A histidine on a loop of the target gave this site its character: an aromatic ring that could also hydrogen-bond, with greasy and charged neighbors close by. The target was a histone acetyltransferase from Caenorhabditis, possibly only one domain of it, and the binder was a 64-residue minibinder. Every structure and every binding outcome described here was computed from modelled complexes; none was measured.

Target sequence: MINLSNPSAIEPEIRQRVQQHLVFVIHSHTCLKRDQENANRISSGQPPRHPPCHLEHCDTFKQLLRHMFECRLGPICSTKYCSSSRKIMKHWKECRDVECVVCAPIRAAQT
Starting binder sequence: MPALSPAEFRRALQENGISPESAEHIVAAFNGQPEAQHAYLEAIERGDKRRAEEVFMDVLSGDE

The histidine was the target's His57. In the starting model the binder's Tyr40, on helix 3, packed against it and hydrogen-bonded to it, while Phe56, on helix 4, packed on His57 and on the target's Phe24 and Phe61. Further along helix 4, Asp58 formed a salt bridge with the target's Lys80 and a hydrogen bond with Tyr81, and Leu60 packed on Gln20, His21 and Phe61. Helix 2 lay across the target's Gln16, Gln20 and Phe24, with Ala28 and Ala29 close to the glutamines. Each mutant below was built on the best design so far, called the reference.

The first mutant carried E53A, on the binder's helix 4. The modelled interface improved, and the edit was carried forward. Glu53 had only grazed the target's His57 and Thr60, and Ala53 did the same. Elsewhere, the binder's Ser61 gained a hydrogen bond to the target's Ser84. One plausible reason for the gain is that a charged side chain with no partner was removed at little cost in contact.

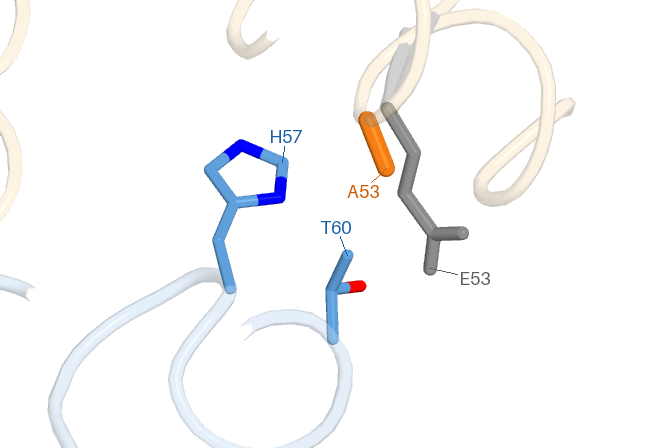
E53A on the binder, with the old side chain in gray, the new one in orange and the target's His57 and Thr60 in blue. These views use one predicted model apiece and draw its polar contacts as dashes; a bond that most other predictions lack is treated as absent in the text.

The next mutant tested A29R, in the middle of helix 2. It was predicted to destabilize the complex severely, so the reference stayed as it was. Ala29 had packed on the target's Gln20; with arginine there, the model no longer placed the binder with any confidence. The likely problem was size, since a long, charged side chain replaced a very small one at a close contact.

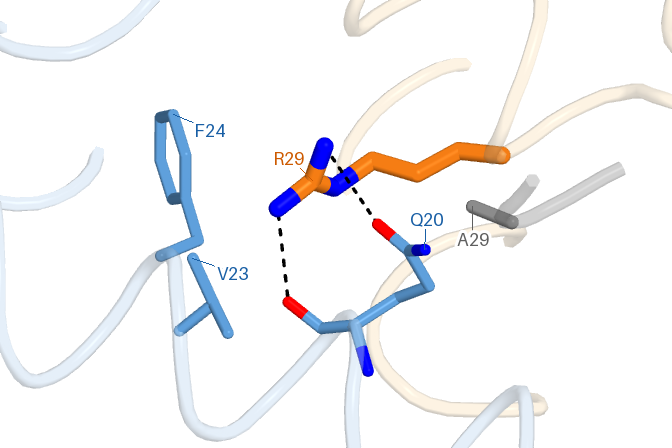
A29R on the binder, shown with the target's Gln20, Val23 and Phe24.

A53N then put a polar side chain at the position just changed to alanine. The edit was predicted to be damaging, and Ala53 was kept. Asn53 did gain a hydrogen bond to the target's His57, but the binder's Ala28 lost its packing on Gln16. The new bond evidently did not pay for itself in the prediction, perhaps because a polar group has to give up water to make it.

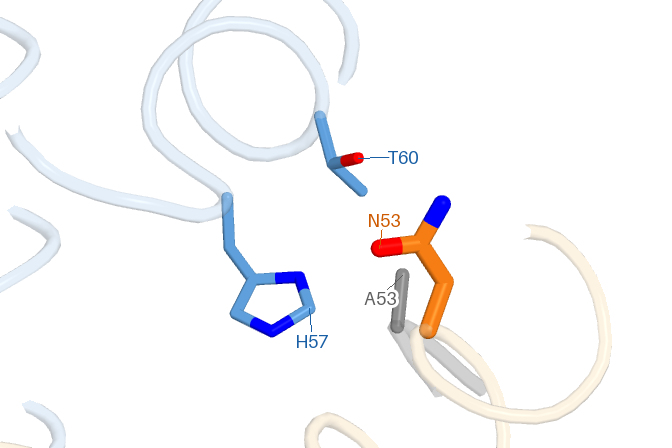
A53N on the binder, shown with the target's His57 and Thr60.

Two edits arrived together in the next mutant: N31I, in a loop, and D63A, near the end of helix 4. The pair came out ahead in the prediction, and both edits joined the reference. Asn31 had hydrogen-bonded to the target's Gln16, whereas Ile31 packed on Glu13. Asp63 had formed a salt bridge with Arg17, packed on Ile2 and Ile14, and shared a backbone hydrogen bond with Ile2; Ala63 held no steady contact. On paper more was lost than gained, so the contacts do not explain the improvement, and nothing here separates the two edits.

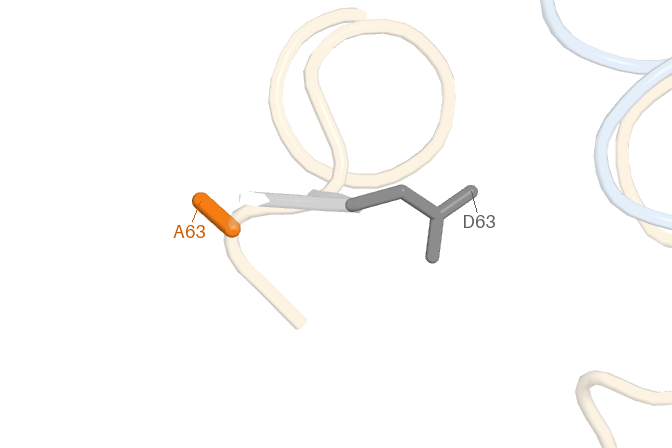
D63A, with the old binder laid onto the new pose; no target residue lies close enough to be drawn.

E64L changed the binder's last residue. The edit was predicted to boost binding, and it too was carried forward. Glu64 had made no lasting contact, while the new leucine packed on the target's Ile2, Ser84 and Ile88. A greasy side chain would be expected to suit a patch containing two isoleucines better than a charged one.

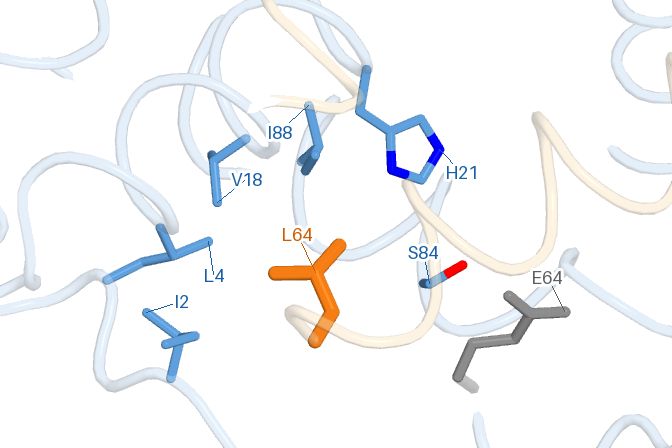
E64L, with the old binder laid onto the new pose, shown with the target's Ile2, Leu4, Val18, His21, Ser84 and Ile88.

With L60I, one greasy side chain on helix 4 replaced another of the same size. The edit was predicted to be tolerated, with no real change, and the reference kept its leucine. Leu60 had packed on the target's Gln20, His21 and Phe61; Ile60 kept all three, added Phe24 and made a backbone hydrogen bond to His21. Against that, Ala53 lost its packing on Thr60 and Ser61 its packing on Tyr81. These gains and losses may simply have balanced.

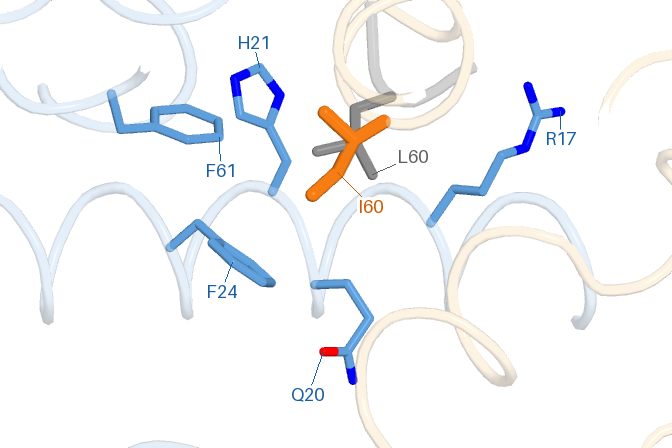
L60I on the binder, shown with the target's Arg17, Gln20, His21, Phe24 and Phe61.

Another double mutant joined I26L, on helix 2, to L64Y, at the chain's end. In the prediction it came out level with the reference, which did not change. Ile26 had packed on the target's Glu56, while Leu26 only skimmed His57. Tyr64 lost the contacts that Leu64 had made with Ile2, Ser84 and Ile88. Losses at both positions without a penalty are not explained by the contacts, and they caution against reading too much into the packing at position 64.

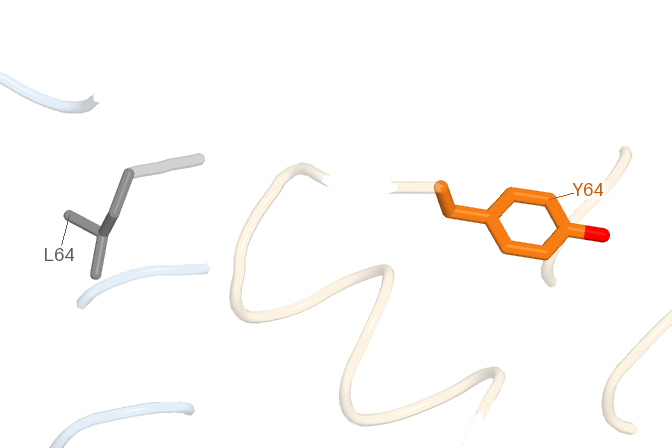
L64Y, with the old binder laid onto the new pose; no target residue lies close enough to be drawn.

H25R, on helix 2, was paired with A63P, on helix 4. The modelled interface neither improved nor deteriorated noticeably, and neither edit was kept. His25 had hydrogen-bonded to the target's Gln20 and packed on Phe24; Arg25 gave up the bond but packed on Val23 and Phe24. Pro63 packed on Ile2, Ile14 and Arg17, where Ala63 had made only light contact, and shared a backbone hydrogen bond with Ile2. The lost bond and the added packing may have offset each other, though the pair cannot be split.

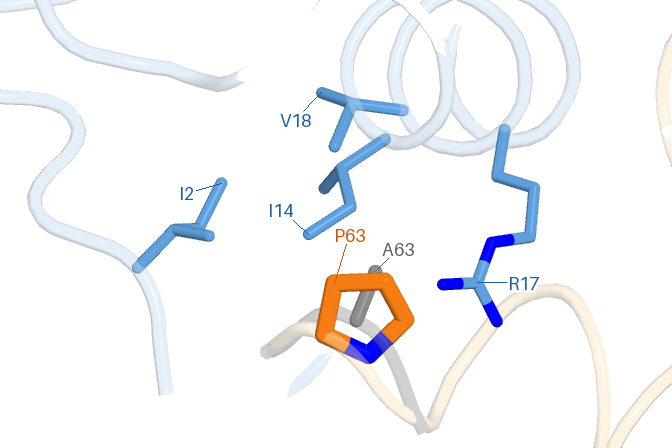
A63P on the binder, shown with the target's Ile2, Ile14, Arg17 and Val18.

The next mutant combined Y40I, on helix 3, with E54W, on helix 4. Together they were predicted to be severely damaging, and the reference stood. Tyr40 had packed on and hydrogen-bonded to the target's His57; Glu54 had only brushed Tyr81. The model could not settle the mutant against the target. Isoleucine has neither an aromatic ring nor a hydrogen-bonding group to offer His57, but the bulky tryptophan could equally have contributed.

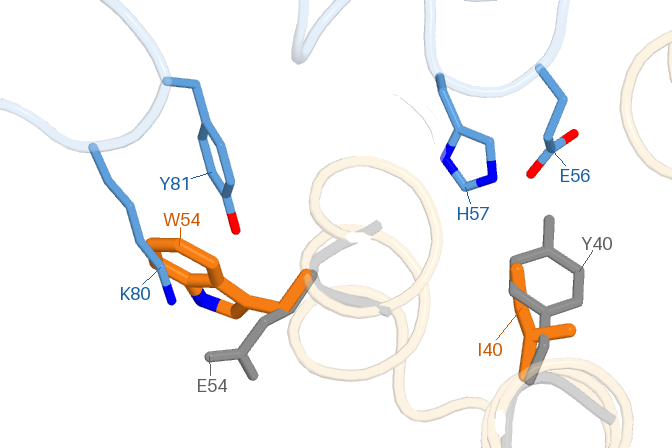
Y40I and E54W, with the variant laid onto the earlier design's pose, shown with the target's Glu56, His57, Lys80 and Tyr81.

Y40N changed the same tyrosine alone. Predicted binding diminished sharply, and Tyr40 remained. Once more the model gave no dependable placement, so the contacts with His57 could not be counted on. Asparagine can hydrogen-bond but has no ring, which suggests that polarity alone was not enough beside this histidine.

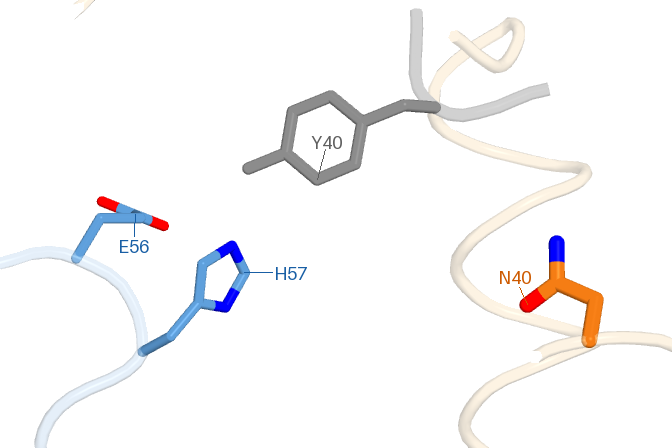
Y40N, with the variant laid onto the earlier design's pose, shown with the target's Glu56 and His57.

E24R reversed a charge on helix 2. The edit was predicted to be neutral, and the reference kept Glu24. Neither the glutamate nor the arginine held a steady contact with the target, which fits the lack of any effect.

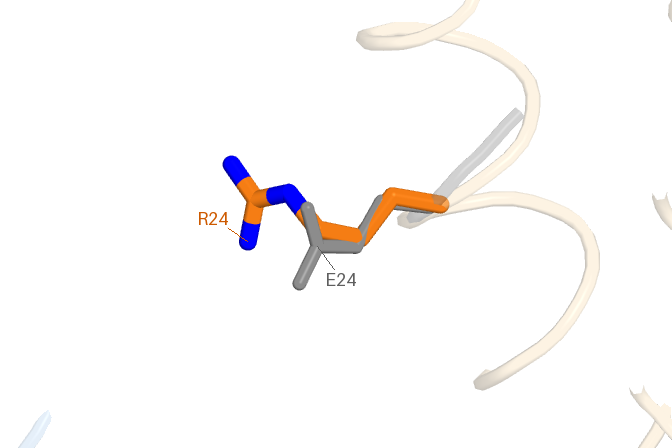
E24R on the binder; no target residue lies close enough to be drawn.

A53S and V59A, both on helix 4, were tested together. The mutant fell far behind in the prediction, and neither edit was adopted. Ala53 had packed on the target's Thr60, and Ser53 hydrogen-bonded to it instead. Val59 had packed on Arg17, which the smaller Ala59 scarcely reached. Ala29 and Ile31 also lost their packing on Gln20 and Glu13. Lost greasy contact is a reasonable suspect, but the share of each edit is unknown.

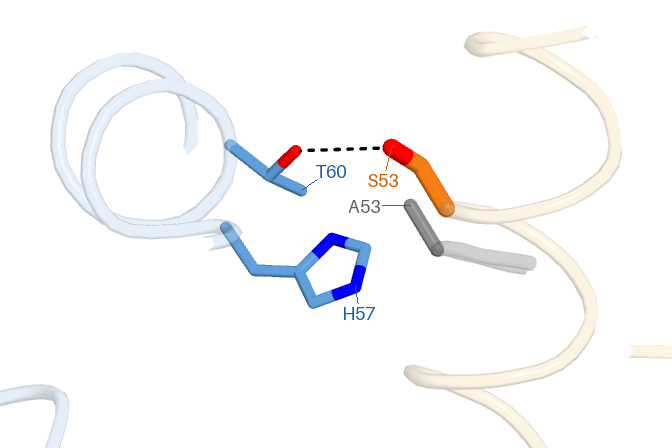
A53S on the binder, shown with the target's His57 and Thr60.

A29L, on helix 2, came with D58V, on helix 4. The modelled interface deteriorated badly, and the reference was unchanged. Leu29 still packed on the target's Gln20, as Ala29 had. Val58, however, lost both the salt bridge with Lys80 and the hydrogen bond to Tyr81, since valine has no charge or polar group to offer. That loss probably mattered, although the larger residue at 29 may have added to it.

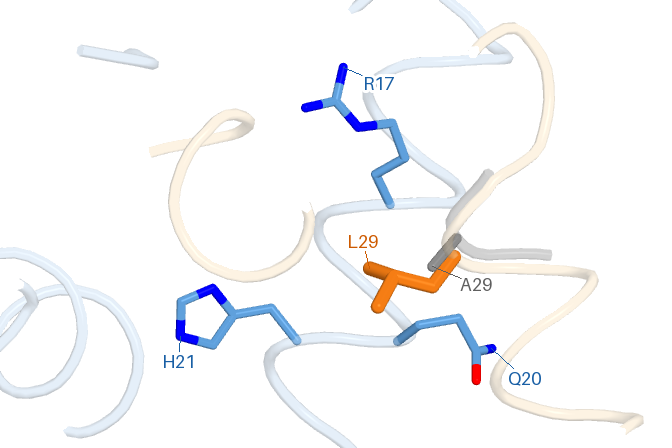
A29L on the binder, shown with the target's Arg17, Gln20 and His21.

L60M returned to the position where isoleucine had been tried. The edit was predicted to be damaging, though not drastically, and Leu60 stayed. Met60 kept its packing on the target's Gln20 and His21 and made a backbone hydrogen bond to His21, but it lost Phe61, which both leucine and isoleucine had covered. That missing greasy contact may account for the drop.

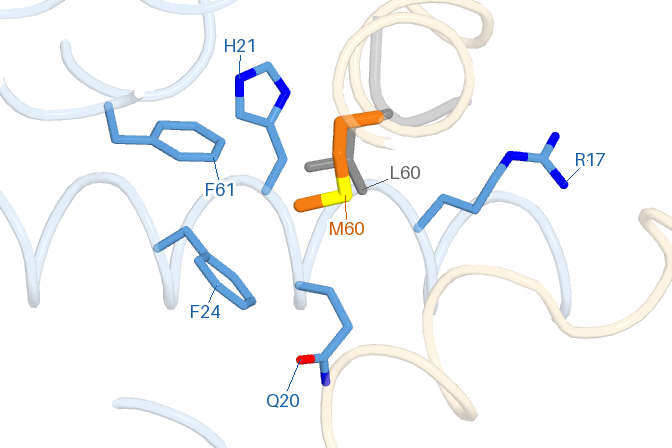
L60M on the binder, shown with the target's Arg17, Gln20, His21, Phe24 and Phe61.

A53L and D58R were then made together on helix 4. They were predicted to destabilize the complex strongly, and both were dropped. Ala53 had packed on the target's Thr60, and Asp58 had paired with Lys80 and Tyr81; the mutant had no pose firm enough to trust. Arginine would set like charge against Lys80, a likely source of trouble, but the larger Leu53 was not tested by itself.

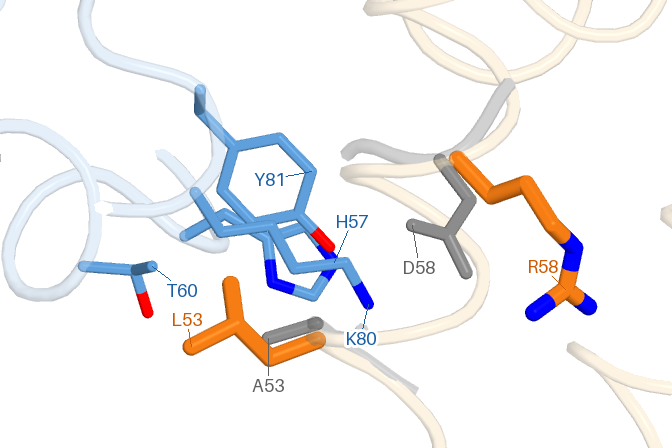
A53L and D58R, with the variant laid onto the earlier design's pose, shown with the target's His57, Thr60, Lys80 and Tyr81.

A29Y placed a large aromatic side chain on helix 2. The prediction put it far behind the reference, which kept Ala29. The alanine's packing on the target's Gln20 gave way to a model with no reliable placement. As with arginine, the likeliest reason is bulk.

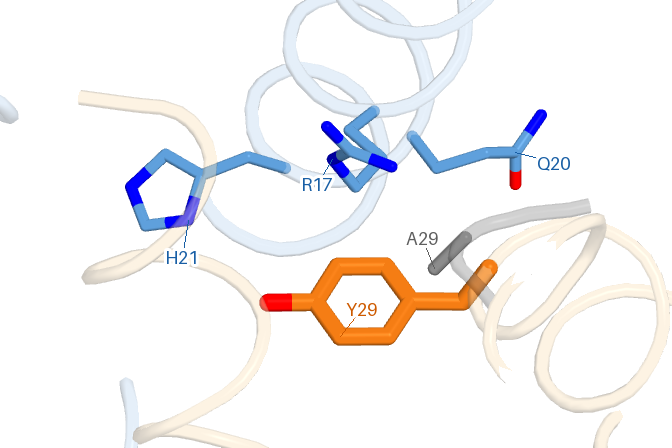
A29Y on the binder, shown with the target's Arg17, Gln20 and His21.

That was the last mutant. The best design overall was the reference carrying E53A, N31I, D63A and E64L, and its interface was predicted to be far better than the starting one.

Final binder sequence: MPALSPAEFRRALQENGISPESAEHIVAAFIGQPEAQHAYLEAIERGDKRRAAEVFMDVLSGAL

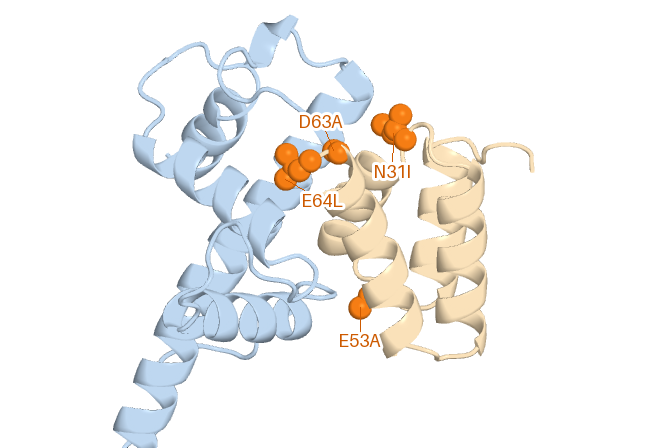
The whole final complex, with the target in pale blue, the binder in pale orange and the side chains that differ from the start as orange spheres.

Taken together, the predictions favored a binder that met His57 with a tyrosine at position 40; asparagine alone failed there, and isoleucine failed in company. They favored an acid at 58, facing Lys80 and Tyr81, although both replacements were tested beside a second edit. At 29, against Gln20, they favored a small residue: arginine and tyrosine each failed alone, and leucine failed alongside D58V. Alanine was also the best residue tried at 53, where glutamate and asparagine did worse by themselves. Position 60 called for a compact greasy side chain that reached Phe61, with leucine and isoleucine about equal and methionine behind. At the chain's end, leucine improved on glutamate, but tyrosine in a double mutant did no harm, so that preference was looser. The features to avoid were bulk at 29, lost or reversed charge at 58, and a polar group at 53 added only to win one more hydrogen bond.